The target is the bacillithiol system protein YtxJ from Bacillaceae: MDAVVIQTREEFEQLSNQYQNFILFKHSLTCPISAEAKREFDLFCKETDTPVFILYVQKARDLSNEIAFLYSVKHESPQILIFKNNQVIWSDSHSNIKHDLITRQVEQTLK

The starting binder is a nanobody: QVQLQESGGGLVQPGGSLRLSCAASGTINSGAAMGWYRQAPGKERELVASINGVGETRYAESVEGRFTISRDNVKNTLYLQMNSLKPEDTAMYYCRDYGSPSWGQGTQVTVSS

Predicted structure:
């Protein structure tokens, strides 16, 4: 599944109204750790039927900070968030973002 | 399912005060934020104030210092205290629960002399 890019609060509101369960990846365009995390996320996306979304921190800084506020989750970049019933139930960041770990967490929480 | 019911709107003179309430029917997940939005005729709905699960608040610049958001987790009720009201605060006011996203019917606030 190809990840859908979001940038604005309005786009996030639309997806959170439409989907109760989804995955958001926060990507930093200028960070080597985030580039590796993006490759792992892309591998996961190829095999998932869960809705997947991405924001680019440099272009969506206000939204990135807003999501951290709305769900009381510390902002990290890169960061992956699993939403279940519109709550963040799992997150991880930096070099911990691996496609097989994401797959296991999705199976344990969303399946 | 959470249903949201706004109340407390009305007609008030400039400089006056109103308190809005948003009652939730059902269980609210207190881990996610709640917020107040408003929509004036012919304009897009805008975020006015929000409060997250740990009690931190944020306000639109146009209302900061005049409006106060709060919540009562026991009563599952969100409040907006509006002081020093101005004609530009005239709008339909809506509450939103980010843990169960939905919109209520709203409550009208009209600030007019």
């Amino acid at each position: 599944m190809d990840a859908v890019v979001i940038q604005t609060r309005e786009e996030f509101e639309q997806l959170s109204n439409q989907y109760q369960n989804f995955i958001l990846f926060k990507h930093s365009l200028t960070c080597p750790i985030s580039a590796e995390a993006k490759r792992e996320f892309d591998l996961f996306c190829k095999e998932t039927d869960t809705p997947v979304f991405i924001l680019y921190v440099q272009k969506a800084r206000d939204l990135s900070n807003e999501i951290a506020f709305l769900y009381s989750v510390k902002h990290e970049s890169p960061q992956i968030l699993i939403f279940k019933n519109n709550q963040v139930i799992w997150s991880d960041s930096h070099s911990n973002i691996k496609h097989d770990l994401i797959t296991r967490q999705v199976e344990q929480t969303l399946k | 399912q959470v249903q949201l019911q706004e109340s407390g709107g009305g007609l008030v003179q400039p400089g006056g005060s109103l308190r809005l309430s948003c009652a939730a029917s059902g269980t609210i997940n207190s881990g996610a934020a709640m917020g107040w939005y408003r929509q004036a005729p012919g304009k897009e709905r805008e975020l006015v104030a929000s409060i997250n699960g740990v009690g931190e608040t944020r306000y639109a610049e146009s209302v900061e210092g005049r409006f106060t958001i709060s919540r009562d987790n026991v009563k599952n009720t969100l409040y907006l205290q509006m002081n020093s009201l101005k004609p530009e605060d005239t709008a339909m006011y809506y509450c939103r629960d980010y843990g169960s996203p939905s919109w209520g019917q709203g409550t009208q606030v009209t600030v007019s002399s």

Residues are numbered sequentially along each chain, without an antibody numbering scheme. Every structure here is a computer prediction, and the effect of each swap is inferred from those predictions rather than measured.

The site on the target includes two helical stretches, one bearing Arg9, Glu13, Ser16 and Asn17, the other Glu66, Phe69, Leu70 and Tyr71. Beside them lie loop residues Ser72 and Asn86 and strand residue Gln87.

In the starting binder, CDR1 meets the target's Gln87 through Asn29, Tyr71 through Ala32, and Leu70 through Ala33. Ser50, Asn52, Glu56 and Arg58 of CDR2 surround the target's Phe69. In CDR3, Arg96 and Pro101 reach the target's Asn17, and Tyr98 lies against Leu70. Framework residues Tyr37 and Leu47 meet the target's Glu13 and Arg9. This design is the first running best.

## Mutant 1: position 54

Modeling suggests that, upon Val54Asn, the binder retains about the same affinity. Valine and asparagine both only graze the target's Ser72, so polarity seems to matter little here. The binder's Tyr98 gains a hydrogen bond to the target's Glu13, but the starting design remains the running best.

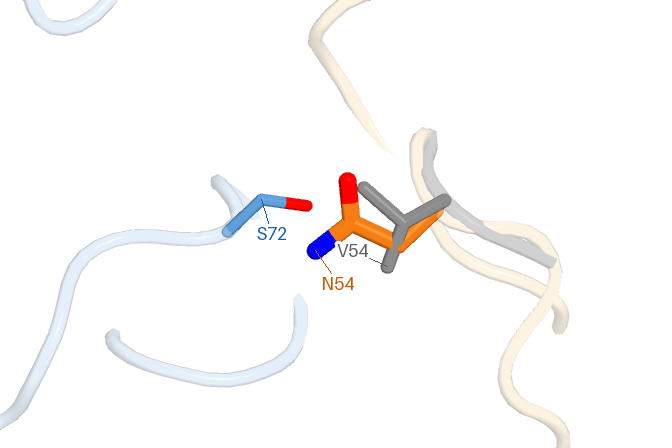
Val54Asn near Ser72, with the old side chain in gray, the new one in orange and target residues in blue. These views use one predicted model apiece and draw its polar contacts as dashes; the text counts only contacts that most of the models share.

## Mutant 2: positions 51, 53, 58 and 99

It would seem that Ile51Thr, Gly53Arg, Arg58His and Gly99Thr leave predicted affinity far lower. The model cannot place this mutant with confidence. Arg58 had rested on the target's Phe69, while the other three made only glancing contact. Replacing two glycines may crowd the interface or restrict the loops, but no single swap can be blamed.

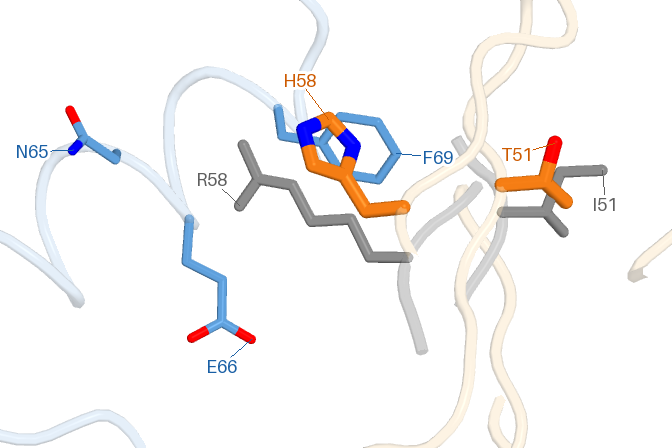
Arg58His and Ile51Thr beside target residues Asn65, Glu66 and Phe69.

## Mutant 3: positions 33 and 96

With Ala33Arg and Arg96Met, predicted binding comes out far weaker than for the running best. No reliable complex emerges. Methionine cannot reproduce Arg96's hydrogen bond to the target's Asn17, and a charged arginine may sit poorly where Ala33 meets the target's hydrophobic Leu70.

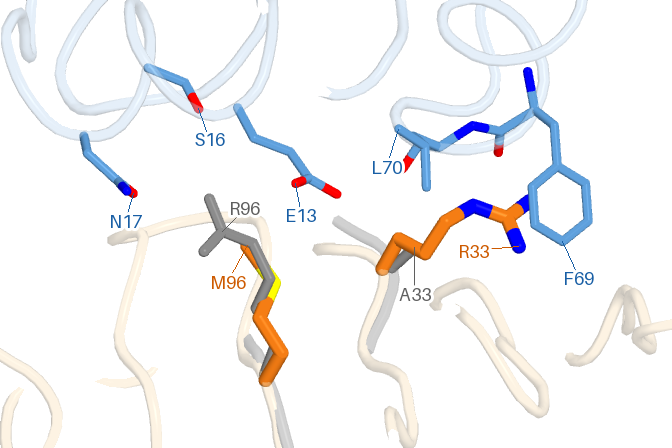
Arg96Met and Ala33Arg, laid onto the earlier design's pose, with target Glu13, Ser16, Asn17, Phe69 and Leu70.

## Mutant 4: positions 31, 50, 54 and 101

Once Gly31Asn, Ser50Asp, Val54Asn and Pro101Lys are in place, the binder is predicted to bind more tightly. All four enter the running best.

Proline had only packed against the target's Asn17 and Asn86, whereas the long, amine-tipped Lys101 hydrogen-bonds to Ser16 and Asn17. Asn31 turns a light touch into a backbone hydrogen bond to the target's Ser72. Asp50 stays against Phe69, and Asn54, neutral on its own earlier, still grazes Ser72. The new bonds plausibly outweigh the loss of Ala32's packing and the hydrogen bonds from Tyr37 and Arg96, though the credit cannot be divided.

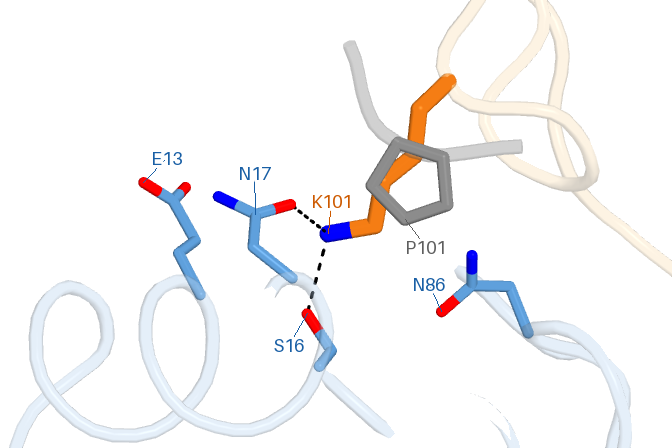
Pro101Lys with target residues Glu13, Ser16, Asn17 and Asn86.

## Mutant 5: positions 30 and 32

Modeling suggests that, upon Ser30Val and Ala32Val, the binder gains affinity. Position 30 has no lasting contact before or after. Ala32 had only brushed the target's Leu70, but branched valine reaches Tyr71 and Gln87. The binder's Tyr98 and Gly99 also gain backbone hydrogen bonds to the target's Asn86. Better filling at position 32 is a likely explanation, although it is not tested alone. Both swaps are carried forward.

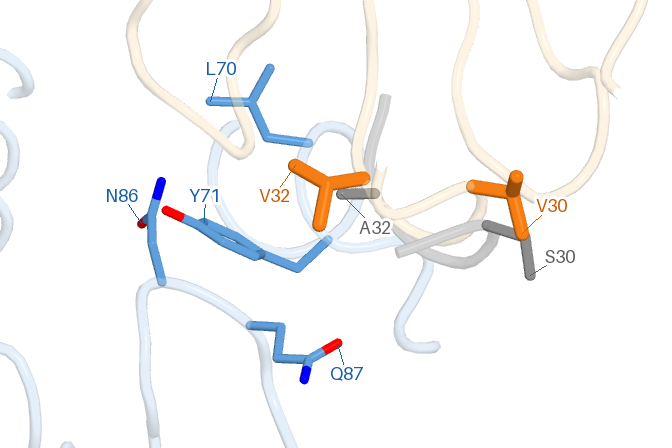
Ala32Val and Ser30Val near target Leu70, Tyr71, Asn86 and Gln87.

## Mutant 6: positions 29, 31, 32 and 50

It would seem that Asn29Asp, Asn31Leu, Val32Ser and Asp50Ser leave predicted affinity much lower. Asp29 keeps the hydrogen bond to the target's Gln87 but not the packing, Leu31 and Ser32 lose their hold, and Ser50 still meets Phe69. The binder's Ala33 loses its backbone bond to Leu70, and Arg58 its salt bridge to the target's Glu66. CDR1 appears to loosen as a whole.

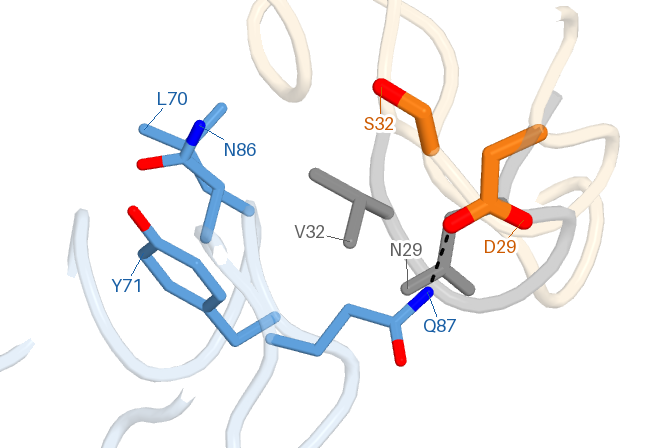
Asn29Asp and Val32Ser near target Leu70, Tyr71, Asn86 and Gln87.

## Mutant 7: positions 31 and 101

With Asn31Leu and Lys101Tyr, modeled binding comes out weaker than for the running best. Leu31 keeps the backbone bond to the target's Ser72. Tyr101 preserves lysine's contacts with Ser16 and Asn17 and adds others with Tyr71 and Asn86. The contacts therefore do not explain the decline, though the lost positive charge may contribute.

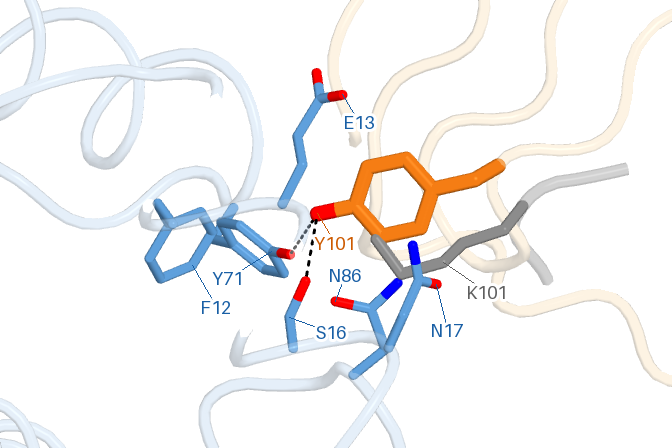
Lys101Tyr among target Phe12, Glu13, Ser16, Asn17, Tyr71 and Asn86.

## Mutant 8: position 101

Once Lys101Glu is made, the binder is expected to bind more loosely. Lysine had hydrogen-bonded to the target's Ser16 and packed against Ser16 and Asn17, whereas glutamate hardly reaches either. It is shorter and may be repelled by the target's nearby Glu13. This lone swap supports a preference for lysine's reach and charge.

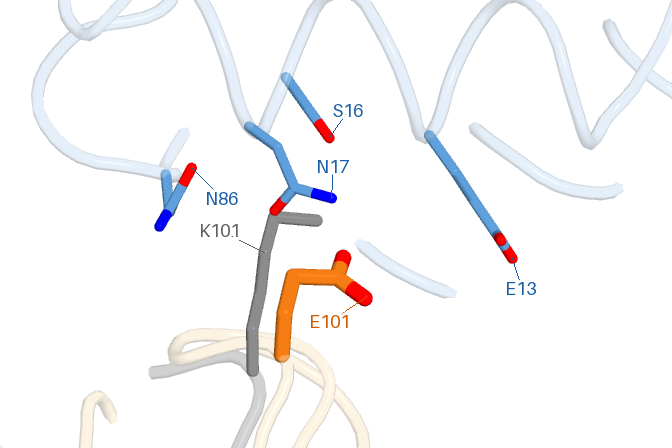
Lys101Glu facing target Glu13, Ser16, Asn17 and Asn86.

## Mutant 9: positions 32 and 58

Modeling suggests that, upon Val32Phe and Arg58Met, the binder loses much of its affinity. Its placement becomes uncertain. A phenyl ring may be too large for valine's space against the target's Tyr71 and Gln87, and uncharged methionine cannot form a salt bridge with Glu66. Either could be responsible.

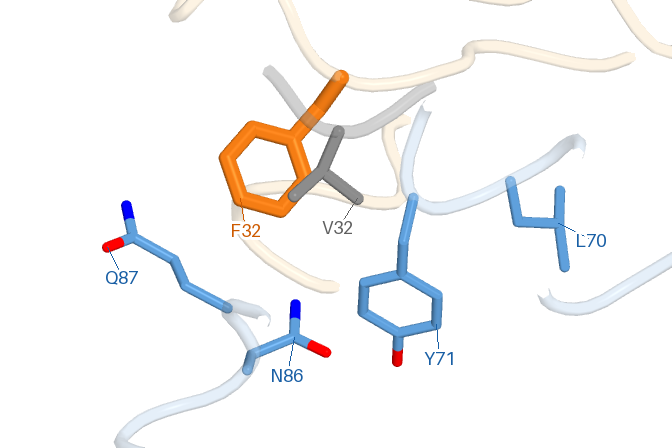
Val32Phe beside target Leu70, Tyr71, Asn86 and Gln87.

## Mutant 10: positions 58 and 98

It would seem that Arg58Asn and Tyr98Phe leave predicted affinity lower. Phe98 retains tyrosine's packing against the target's Leu70 and its backbone bond to Asn86. Asn58 still lies on Phe69, but the salt bridge to Glu66 is gone. That loss is the likelier cause, although the missing tyrosine hydroxyl cannot be excluded.

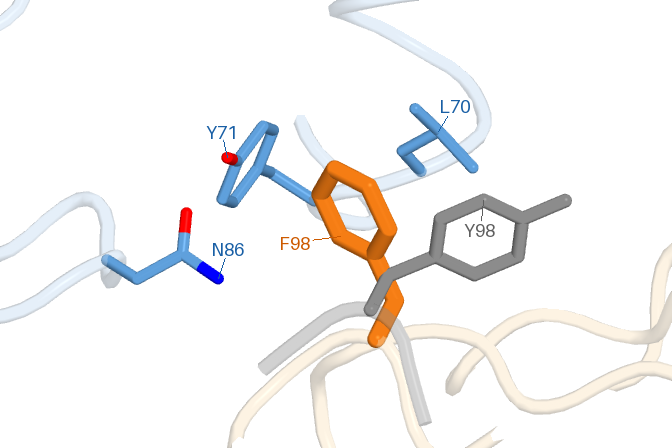
Tyr98Phe with target Leu70, Tyr71 and Asn86.

## Mutant 11: positions 31, 57, 96 and 99

With Asn31Ser, Thr57Ile, Arg96Asn and Gly99Ile, computed binding comes out far weaker than for the running best. Positions 31 and 57 contact the target as before. Arg96, which now pairs with the target's Glu13, gives way to an asparagine with no steady partner. Ile99 packs against Tyr71, Asn86 and Gln87, but positions 98 and 99 both lose their backbone bonds to Asn86. Added hydrophobic contact apparently fails to repay these polar losses.

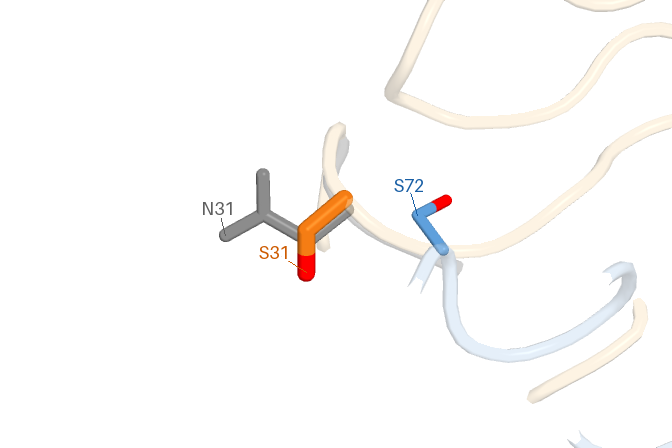
Asn31Ser beside the target's Ser72.

## Mutant 12: positions 53, 96, 98 and 99

Once Gly53Asn, Arg96Glu, Tyr98His and Gly99Tyr are introduced, the binder is predicted to bind far more loosely. Asn53 keeps a backbone bond to the target's Ser72, and His98 and Tyr99 keep theirs to Asn86. Glu96, however, loses the salt bridge to the target's Glu13 and may repel it. The binder's Asn29 and Asn31 also shed contacts, so the damage may have several sources.

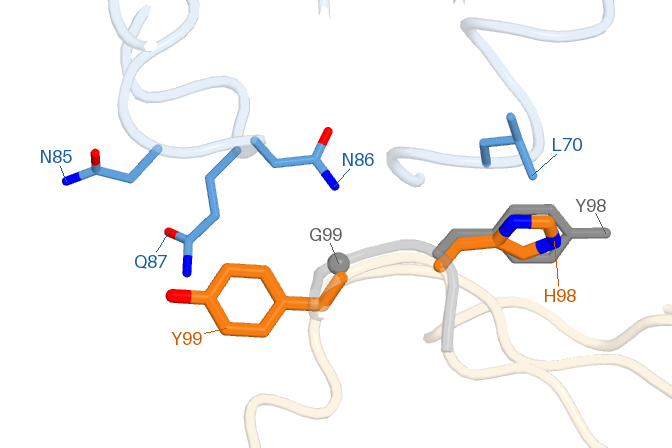
Tyr98His and Gly99Tyr near target Leu70, Asn85, Asn86 and Gln87.

## Mutant 13: position 58

Modeling suggests that, upon Arg58Lys, the binder loses affinity. Lysine still packs against the target's Phe69 but forms no salt bridge with Glu66. The binder's Tyr98 also loses its bond to Asn86, and small gains elsewhere do not compensate. Positive charge alone seems insufficient: arginine's longer side chain and flat guanidinium group probably let it reach the acid while lying against the ring.

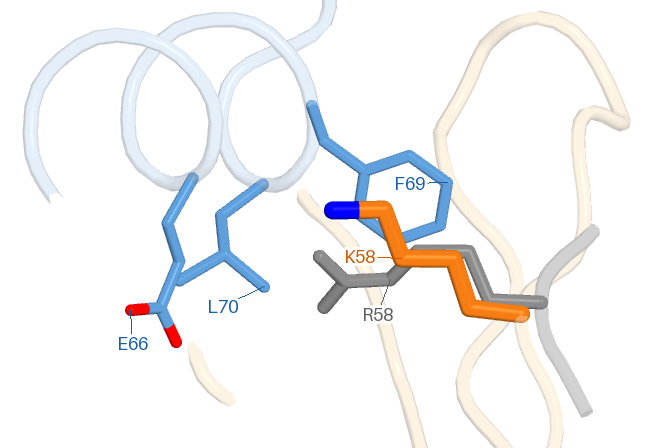
Arg58Lys with target Glu66, Phe69 and Leu70.

## Mutant 14: positions 52 and 58

It would seem that Asn52Asp and Arg58Tyr leave predicted affinity far lower. The model finds no trustworthy arrangement. Asn52 had hydrogen-bonded to the backbone of the target's Phe69, and aspartate lacks its amide donor. Tyrosine, in turn, cannot replace Arg58's charge pairing with Glu66.

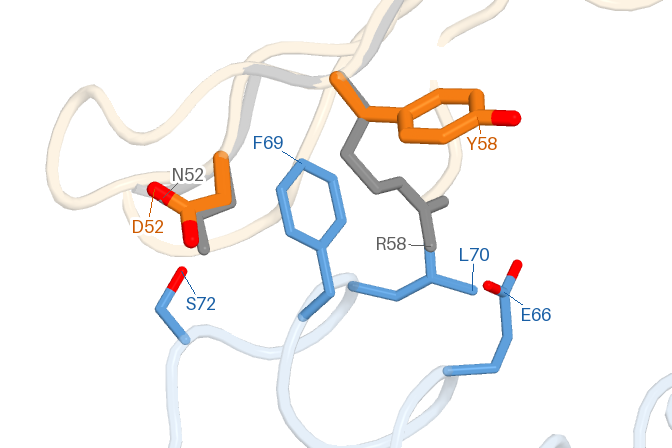
Arg58Tyr and Asn52Asp, laid onto the earlier design's pose, with target Glu66, Phe69, Leu70 and Ser72.

## Mutant 15: position 33

With Ala33Gln, predicted binding comes out stronger than for the running best. Glutamine preserves alanine's packing and backbone-to-backbone hydrogen bond with the target's Leu70, and extends onto Phe69. The binder's Glu56 also settles against Phe69, and Tyr98 gains a hydrogen bond and packing with the target's Glu13. A longer, uncharged side chain seems to fill available space, whereas arginine here, alongside Arg96Met, fared badly. This mutant becomes the running best.

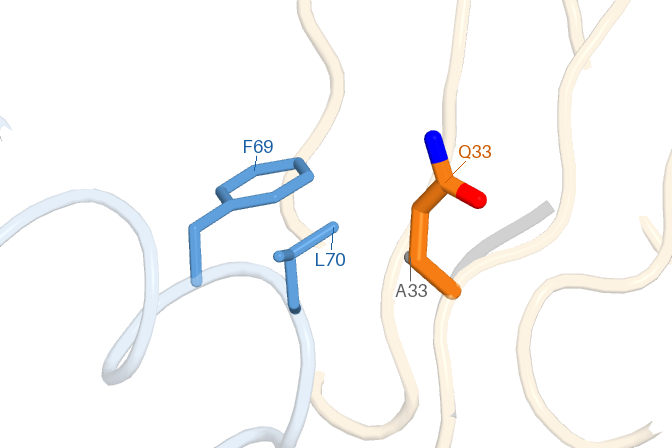
Ala33Gln against target Phe69 and Leu70.

## Mutant 16: positions 31, 50, 51 and 101

Once Asn31Asp, Asp50Asn, Ile51Leu and Lys101Asn are combined, the binder is expected to bind much more loosely. No dependable complex results. In the running best, Lys101 now forms a salt bridge with the target's Glu13 and hydrogen bonds to Ser16 and Asn17. Short, neutral asparagine is unlikely to do all this, though the swaps near the target's Ser72 and Phe69 may also count.

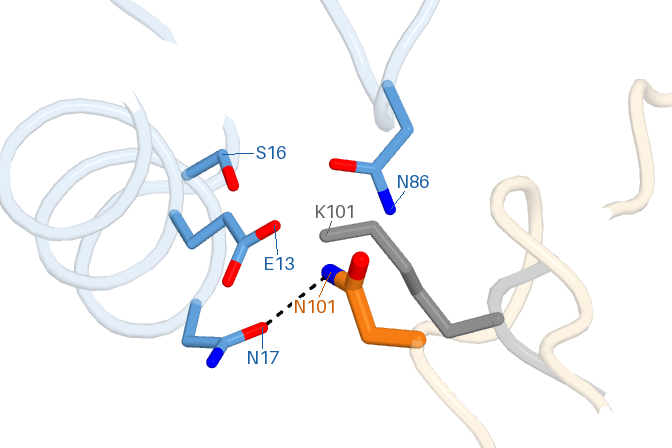
Lys101Asn with target Glu13, Ser16, Asn17 and Asn86.

## Mutant 17: positions 29, 31, 32 and 101

Modeling suggests that, upon Asn29Ser, Asn31His, Val32Arg and Lys101Gln, the binder loses a great deal of affinity. The model cannot settle on a binding mode. Serine may fall short of the target's Gln87, histidine and arginine add bulk near Ser72 and Tyr71, and glutamine removes the charge that pairs with Glu13. These effects cannot be separated.

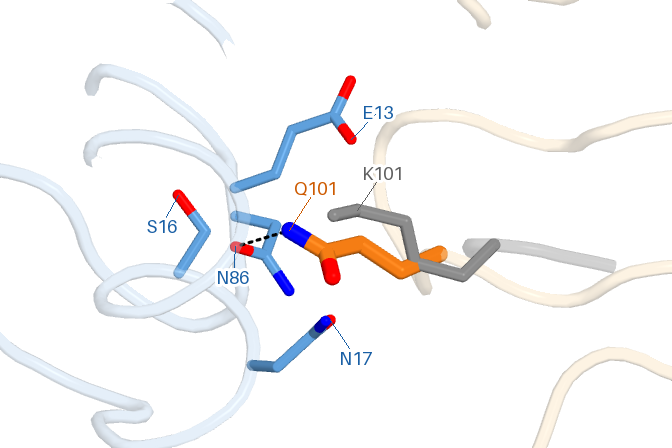
Lys101Gln near target Glu13, Ser16, Asn17 and Asn86.

## Mutant 18: positions 31, 54, 58 and 99

It would seem that Asn31His, Asn54Tyr, Arg58Ile and Gly99Ser leave predicted affinity much lower. The complex is too uncertain for contacts to be read. Two rings replace asparagines that met the target's Ser72, and serine replaces the glycine bonded to Asn86. Isoleucine also rules out the Glu66 salt bridge, a plausible contributor given the result with Arg58Lys.

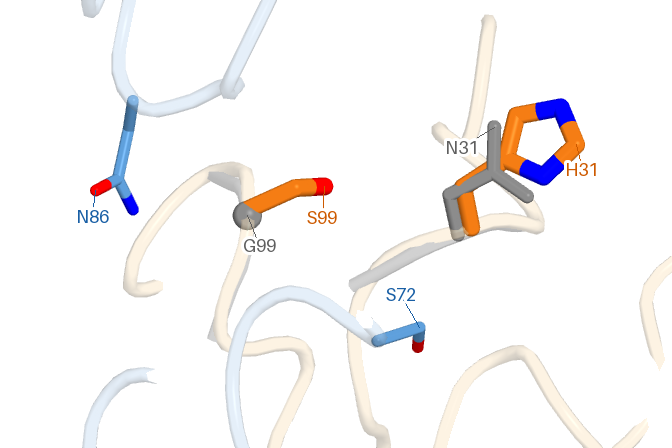
Asn31His and Gly99Ser, laid onto the earlier design's pose, with target Ser72 and Asn86.

## Mutant 19: positions 31, 32, 33 and 50

With Asn31Gly, Val32Ala, Gln33Ala and Asp50Ser, modeled binding comes out far weaker than for the running best. All four restore starting residues. The backbone bonds from positions 31 and 33 survive, and Ser50 still touches the target's Phe69. However, position 33 and Glu56 no longer pack against that ring, Asn29 loses its hydrogen bond to Gln87, and Asn54 comes away from Ser72. The larger side chains appear collectively to steady neighboring contacts.

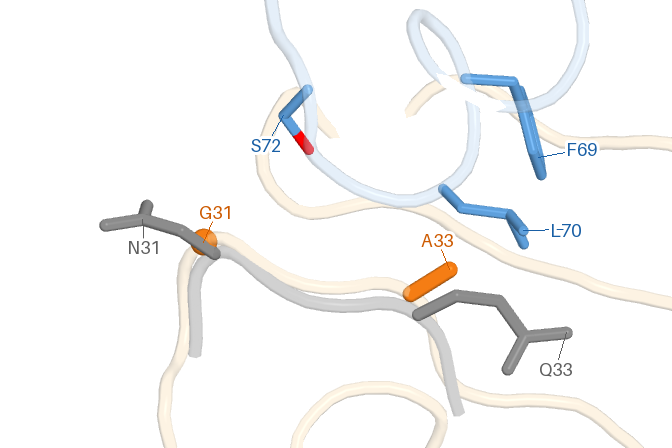
Gln33Ala and Asn31Gly with target Phe69, Leu70 and Ser72.

## The final design

The overall best is mutant 15, which carries Ser30Val, Gly31Asn, Ala32Val, Ala33Gln, Ser50Asp, Val54Asn and Pro101Lys. It is predicted to bind far better than the start, with a confidently modeled interface.

Its sequence is: QVQLQESGGGLVQPGGSLRLSCAASGTINVNVQMGWYRQAPGKERELVADINGNGETRYAESVEGRFTISRDNVKNTLYLQMNSLKPEDTAMYYCRDYGSKSWGQGTQVTVSS

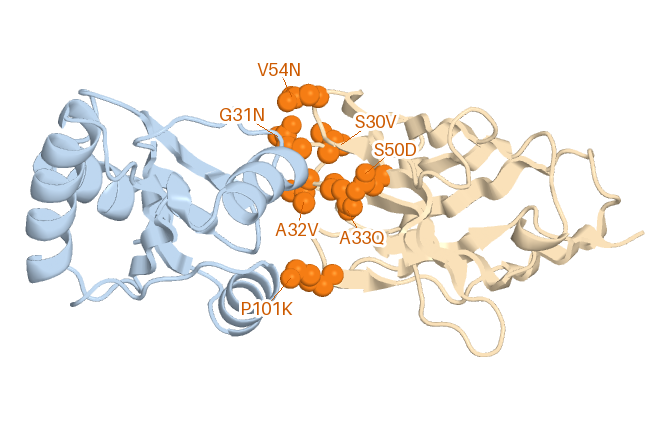
The whole final complex, with the target pale blue, the binder pale orange and side chains that differ from the start as orange spheres.

## What the target wants

The predictions favor close packing around the target's Phe69 and Leu70, supplied by the binder's Gln33, Asp50, Asn52, Glu56, Arg58 and Tyr98. They also favor long, positive side chains facing the target's acids: arginine at 58 for Glu66, and lysine at 101 for Glu13, Ser16 and Asn17. Single swaps support the choices at 33, 58 and 101 most directly.

Hydrogen bonds complete the interface. The binder's Asn29 meets Gln87, the backbones of Asn31 and Gly53 meet Ser72, and those of Tyr98 and Gly99 meet Asn86. Modest bulk, as in valine, seems to suit position 32.

The predictions disfavor replacing Arg58, even with lysine, and putting an acid at 101. On less certain evidence from combined swaps, they also disfavor removing Arg96, enlarging Gly53 or Gly99, and placing a large side chain at 32.